# Changes to a minibinder for Kribbella sigma-24

The site on RNA polymerase subunit sigma-24 from Kribbella poses a mixed chemical problem: aromatic and aliphatic side chains lie among charged groups and exposed backbone. A binder, here an 80-residue helical miniprotein, has to cover the greasy parts without leaving buried polar groups unpaired.

Target sequence: MASWTEPAEQARTASDADFAGFVAARHRSLIQMAYLLTQDRHHAEDLVQIALVKSWESWHRIHGDDPAPYVRRVLLNTYFAWWRRRRSRPEQVVDELFETAGTPYQQVTENTDLFAALRRLPKRMRAIVVLRYFEDLTEIETAAALGCSVGTVKSQSHRALAKLRVDPALVVTEEE

Starting binder: PGLGEALRPLLGIPDDPPPALREAAREALEIMGAESEEEMEERARRIKEKWRERLSPEEYRILRRAIRIVRDFWEINAAR

Predicted starting complex, target first:
Amino acid sequence: MASWTEPAEQARTASDADFAGFVAARHRSLIQMAYLLTQDRHHAEDLVQIALVKSWESWHRIHGDDPAPYVRRVLLNTYFAWWRRRRSRPEQVVDELFETAGTPYQQVTENTDLFAALRRLPKRMRAIVVLRYFEDLTEIETAAALGCSVGTVKSQSHRALAKLRVDPALVVTEEE
Amino acid sequence: PGLGEALRPLLGIPDDPPPALREAAREALEIMGAESEEEMEERARRIKEKWRERLSPEEYRILRRAIRIVRDFWEINAAR
């Protein structure tokens, strides 16, 4: 009889294990997605941490087989809230994104021409490219993740691709 | 669908490309199948060498750009 556990405690303990399993399986990919969005290692780590904390607070309410769409939406909402706060604050616009302490794998990603091209995209266009082509989401899934229409995803994706086609980081020299 | 097909819209290949460029672009997407950075670089080198004389200068420039994008995508996905 020592094995009996309160139903709420059993649900919370099993939920704790489910969350830990999700984090173990997805943390690296969440960091990479956040890194492509924020273009800054520390901001990416903070964004993922905030998204995971918020997702943990609501974890018992996440119903379904796959929590990744919910966690992704929390991450994206947090990311865009950061931009809204920055734009509406009259104080400094000084960019603190130039910190350089990174891990070896993040340094490889930072040095790609594609990463540099993504940095120049407007933030919503960048998010669409990241979701569509790095996370392999459909247009419908992307629209759901961003809280916008499929038509917006289609038009912004088209504009993003046009900008990438002419991006100076992706221009090929005449040599070779 | 392979990971390479998801990448196709990013490559900047013209709509309805000439057959040679279409084939070269398909080969560039096959770079995603590399299992190591060394293999990825060797595939990229072989494709550039194969098509240098078979494409017009403009087409070859498009191919080289596509290969750079695919290499970068490979590196980003390997870091995941």

All structures and effects of sequence changes are inferred from computed predictions of the interface, not measured. Each trial modifies the running best, initially the starting binder, and changed residues always belong to the binder.

1. The first trial combines p.Pro9Val and p.Asp72Ser. Pro9, in helix 1, rests on target Tyr133, while Asp72, in helix 4, lies against target Thr112 and hydrogen-bonds to the backbone of Asp113 and Leu114. The variant is expected to be a weaker binder and has no reliable placement. Serine may be too short to keep those bonds, though either change could be responsible.

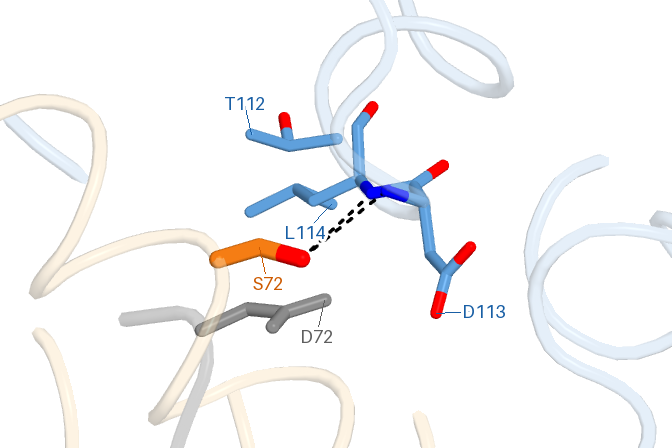
The p.Asp72Ser change, with the old side chain gray, the new one orange, and target Thr112, Asp113 and Leu114 blue. Each close-up shows one of several predicted models, with close polar atoms joined by dashes; the description keeps to bonds found in a majority of the models.

2. Next come p.Leu10Pro and p.Arg80Lys. Leu10 sits against target Tyr133 and Leu161; the terminal Arg80 touches target Gln32 and forms a salt bridge with Glu135. The modelled interaction gets much weaker, and the docking is uncertain. Proline plausibly distorts helix 1, but its effect is not separated from the lysine's.

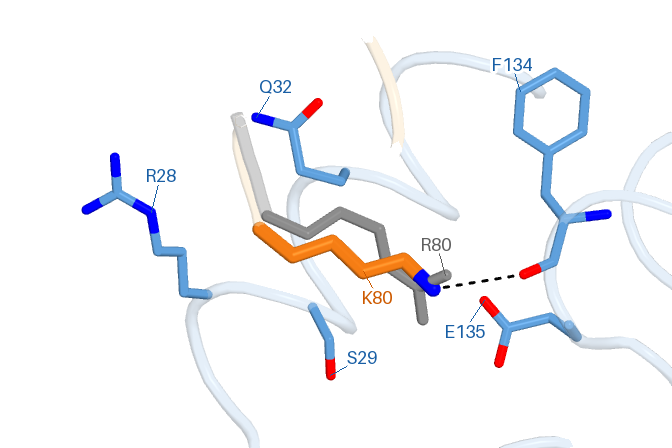
The p.Arg80Lys change beside target Gln32 and Glu135.

3. This trial pairs p.Ala6Ile with p.Arg65Leu. Ala6, in helix 1, grazes target Tyr133 and Asp136, and Arg65, in helix 4, bonds to the backbone of target Arg165 and leans on Leu170 and Val172. Together they are predicted to destabilize the complex greatly. With no trustworthy geometry, the contacts cannot say why.

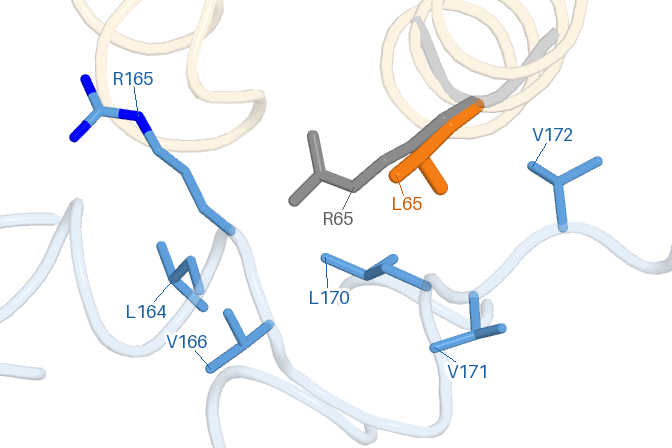
The p.Arg65Leu change, overlaid on the earlier pose, near target Arg165, Leu170 and Val172.

4. The change p.Gly12Gln adds a side chain to a loop residue that only brushes target Arg165. A weaker binder is expected, with no dependable docking. The loop may need a backbone shape that glycine adopts more easily.

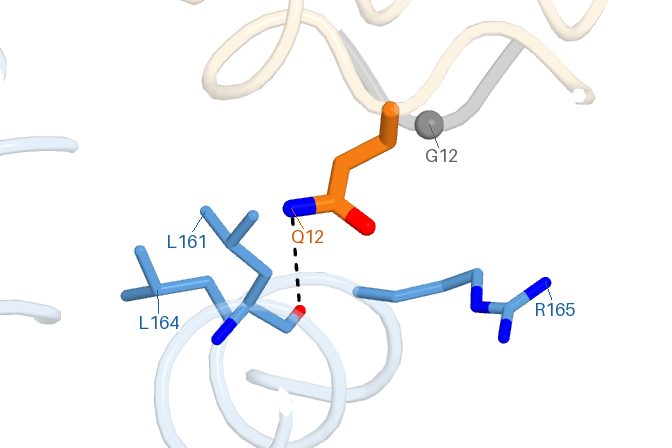
The p.Gly12Gln change with target Leu161, Leu164 and Arg165.

5. In helix 4, p.Phe73Asp replaces a ring nestled against target Leu114, Tyr133 and Phe134. The modelled interaction becomes far weaker, leaving the binder's position unclear. The likely cost is trading hydrophobic burial for a carboxylate that must shed water to enter a nonpolar patch.

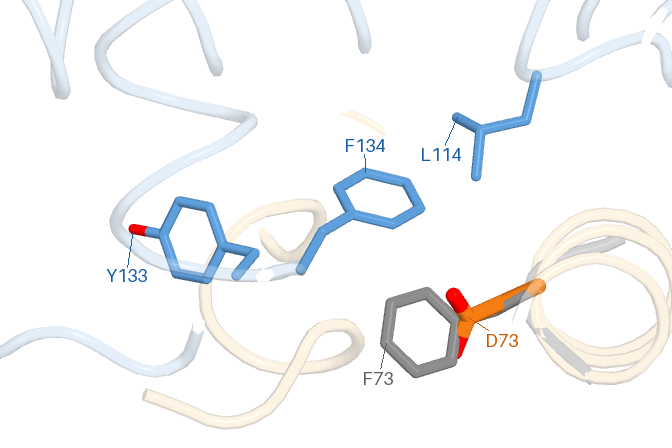
The p.Phe73Asp change, overlaid on the earlier pose, among target Leu114, Tyr133 and Phe134.

6. With p.Leu10Asn, an amide replaces the leucine that meets target Tyr133 and Leu161. This is predicted to destabilize the complex. No clear arrangement emerges, but the two side chains are similar in size, which suggests that polarity is the trouble.

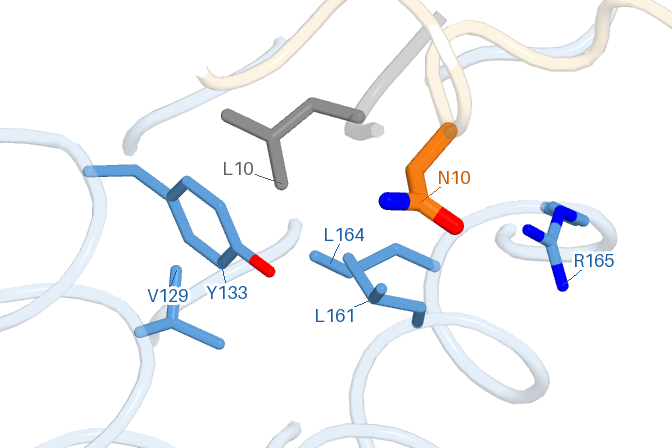
The p.Leu10Asn change, overlaid on the earlier pose, near target Tyr133 and Leu161.

7. Here p.Asp72Glu lengthens the side chain that grips the backbone of target Asp113 and Leu114, and p.Phe73Tyr adds a hydroxyl to the ring beside target Leu114, Tyr133 and Phe134. The result is expected to be a weaker binder, and it cannot be placed reliably. Altered hydrogen-bond geometry or a buried hydroxyl could each account for it.

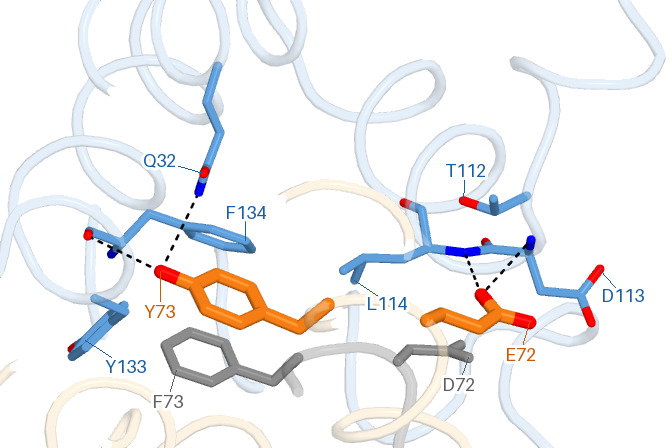
The p.Asp72Glu and p.Phe73Tyr changes with target Asp113, Leu114, Tyr133 and Phe134.

8. The changes p.Arg61Glu and p.Arg80Gln replace a helix 4 arginine that skims target Val172 and Glu174 and the terminal one that meets Gln32 and Glu135. The modelled interaction weakens sharply, with no settled binding mode. Glu61 might be repelled by the target's acidic tail, though neither change is tested alone.

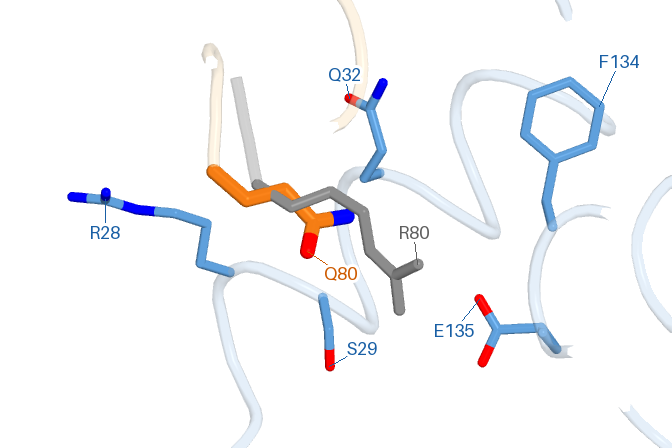
The p.Arg80Gln change, overlaid on the earlier pose, near target Gln32 and Glu135.

9. In helix 4, p.Arg68Lys alters a residue that forms a salt bridge with target Asp113 and bonds to the backbone of Ala169 and Val171. The change is predicted to stabilize the complex greatly, and this variant becomes the running best. Lys68 keeps the salt bridge and exchanges the backbone bonds for contact with target Leu170, while binder Ala79 reaches target Val108. The slimmer lysine probably fits better between the acid and the leucine.

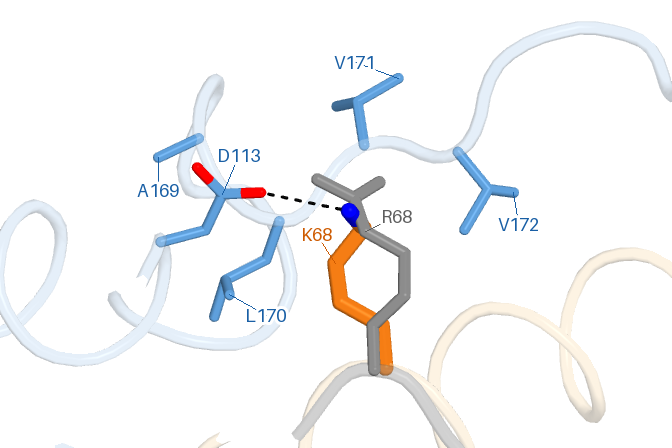
The p.Arg68Lys change with target Asp113, Ala169, Leu170 and Val171.

10. This trial combines p.Tyr60Leu, at a residue in glancing contact with target Glu175, and p.Lys68Arg, at the lysine spanning Asp113 and Leu170. A much weaker binder is expected. Leu60 makes no consistent contact, and Arg68 keeps the salt bridge but swaps target Leu170 for the backbone of Ala169. Given trial 9, the arginine probably explains much of the loss.

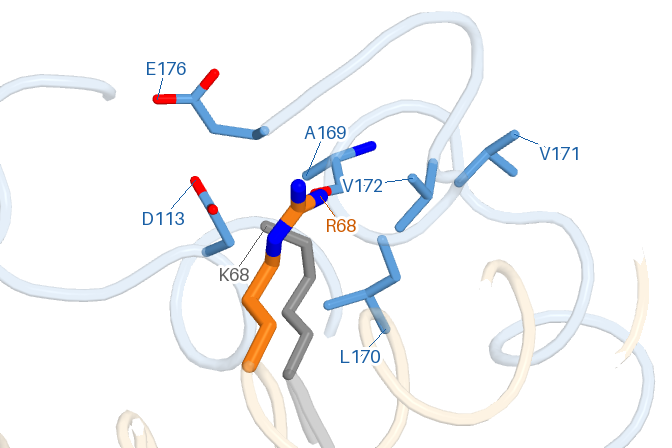
The p.Lys68Arg change with target Asp113, Ala169 and Leu170.

11. Now p.Ala6Ile is tried alone, enlarging the residue at the edge of target Tyr133 and Asp136. The modelled interaction gets far weaker. Ile6 presses on both, but helix 4 loses contacts with target Tyr105, Val108 and Val172. The branched side chain may shift the binder, gaining local contact at the expense of overall fit.

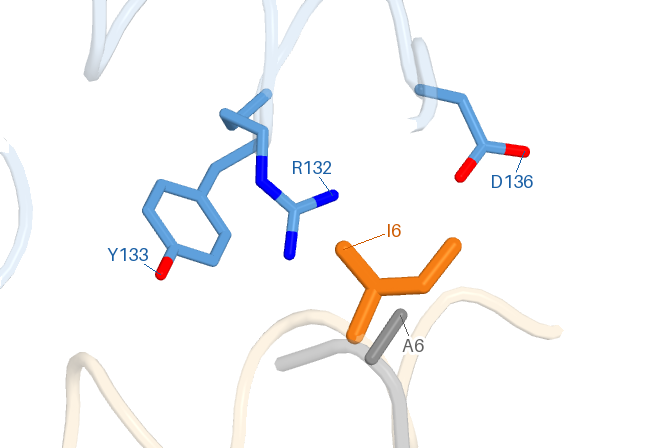
The p.Ala6Ile change beside target Arg132, Tyr133 and Asp136.

12. The change p.Arg80Leu removes an arginine that now touches target Gln32 and Tyr105, bonds to the backbone of Phe134 and pairs with Glu135. The variant is expected to be a stronger binder and becomes the running best. Leu80 lies instead along a target helix, against Arg28, Ile31, Gln32 and Tyr35, and binder Leu7 gains target Phe134. Burial against this helix appears to be worth more than a salt bridge at the chain's end.

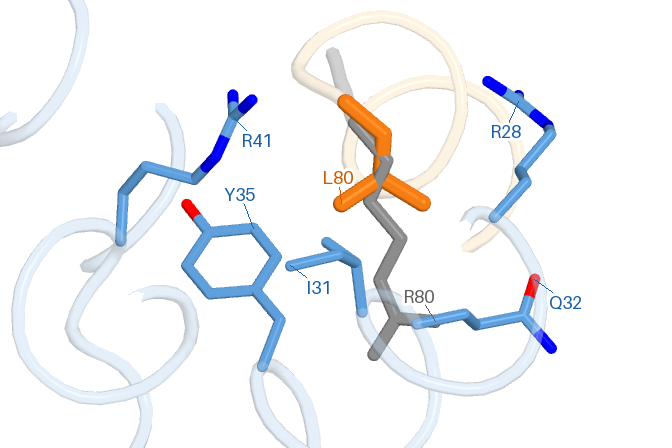
The p.Arg80Leu change, with the old binder overlaid on the new pose, by target Arg28, Ile31, Gln32 and Tyr35.

13. Next are p.Leu10Met and p.Arg64Phe. Leu10 contacts target Tyr133, Phe134 and Leu161; Arg64, in helix 4, lies along target Val172 and Glu176, bonds to the backbone of Thr173 and pairs with Glu174. The two are predicted to destabilize the complex severely. Met10 trades target Tyr133 for Leu164, and Phe64 keeps the packing but loses the hydrogen bond and salt bridge. Either loss could matter.

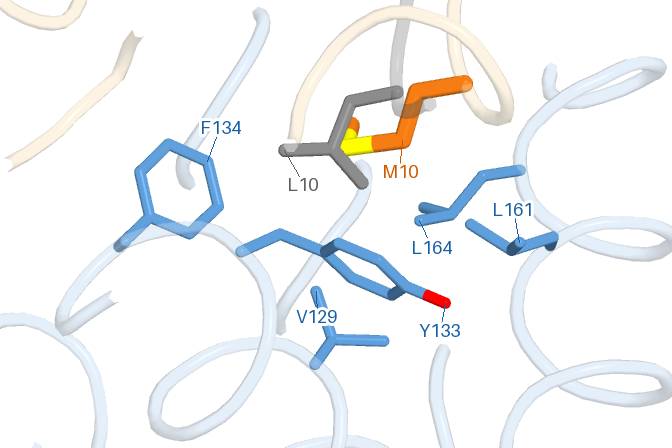
The p.Leu10Met change among target Tyr133, Phe134, Leu161 and Leu164.

14. Here p.Leu7Ser shrinks a helix 1 residue resting on target Phe134, and p.Glu75Arg reverses a helix 4 charge that has no regular target partner. The modelled interaction gets stronger, and both changes enter the running best. Ser7 bonds to the backbone of target Tyr133, binder Leu3 takes up contact with target Phe134, and Arg75 just reaches target Thr109. The new bond may help, as may positive charge near an acidic surface, but their shares are unknown.

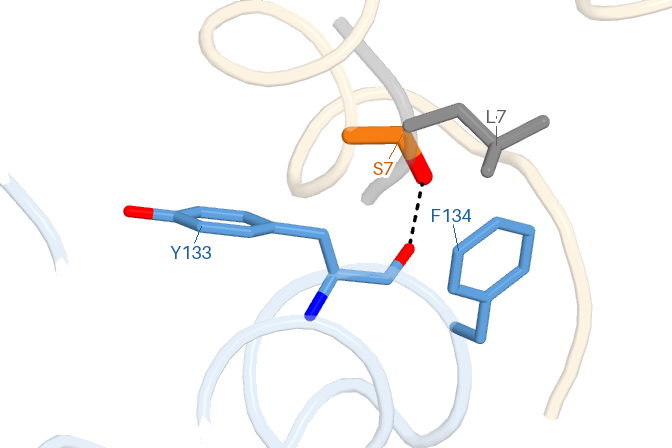
The p.Leu7Ser change beside target Tyr133 and Phe134.

15. With p.Arg65Met, a neutral chain replaces an arginine that now bonds to the backbone of target Leu164 and touches Val172. Predicted binding is about the same, so the running best stands. Met65 lies against target Arg165 and Val171, and the backbone of binder Pro9 bonds to target Arg165, perhaps offsetting what is lost.

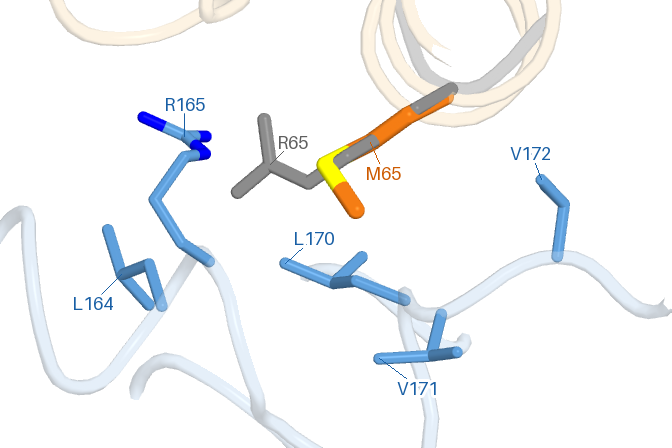
The p.Arg65Met change with target Leu164, Arg165, Val171 and Val172.

16. This trial joins p.Lys48Arg, at a helix 3 residue on the fringe of target Glu176, with p.Asn77Ser, at a helix 4 residue hydrogen-bonded to target Arg28. The modelled interaction is essentially unchanged, and neither is kept. Arg48 finds no lasting partner, while Ser77 preserves the bonding, so either small polar side chain seems to serve.

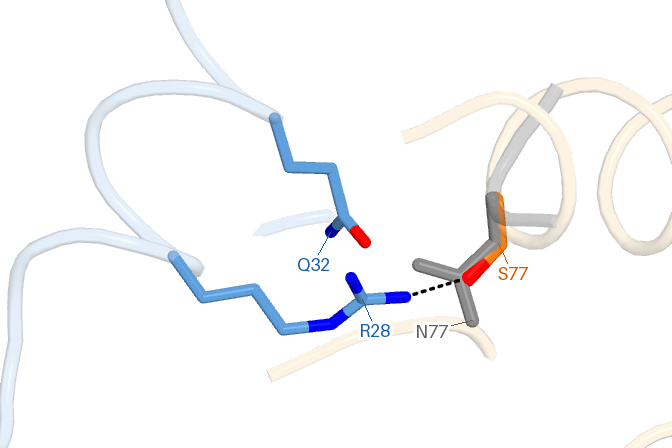
The p.Asn77Ser change beside target Arg28 and Gln32.

17. The change p.Arg65Val shortens the residue that meets the backbone of target Leu164 and lies on Val172. The complex is predicted to be about as stable as before, and arginine stays. Val65 keeps the Val172 contact, and the backbone of binder Pro9 and Leu10 bonds to target Arg165. Charge at position 65 thus looks dispensable, which, with trial 11, makes p.Ala6Ile the likelier cause of the loss in trial 3.

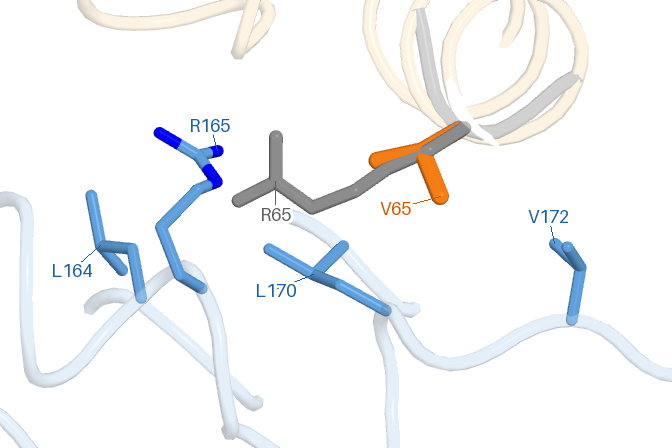
The p.Arg65Val change with target Leu164, Arg165, Leu170 and Val172.

The best design overall comes from trial 14. It carries p.Leu7Ser, p.Arg68Lys, p.Glu75Arg and p.Arg80Leu and is expected to be a far stronger binder than the start.

Final binder: PGLGEASRPLLGIPDDPPPALREAAREALEIMGAESEEEMEERARRIKEKWRERLSPEEYRILRRAIKIVRDFWRINAAL

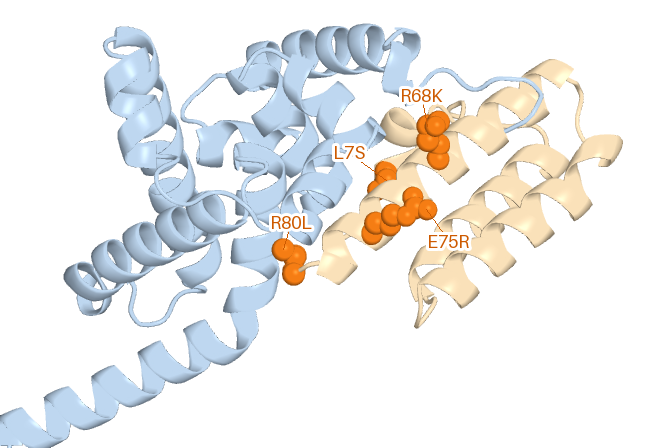
The final complex, with the target pale blue, the binder pale orange and side chains that differ from the start as orange spheres.

The predictions favor a binder whose helix 4 lays hydrophobic side chains across the target: Ile69 on target Leu114 and Leu170, Phe73 on Leu36 and Phe134, and Ile76 on Tyr35, Leu114 and Phe115, followed by a terminal leucine on Ile31 and Tyr35. Among the binder's polar anchors, lysine is preferred to arginine at 68, opposite target Asp113. Binder Asp72 and Arg64 hold target backbone and seem worth keeping, although neither is changed alone.

Around target Tyr133 and Phe134, the predictions favor a small residue at binder position 6, leucine at 10 and, at least together with Arg75, serine at 7. Positions 65 and 77 allow some variety. They disfavor isoleucine's bulk at 6, a polar residue at 10, glutamine for the loop glycine at 12 and an acid at 73.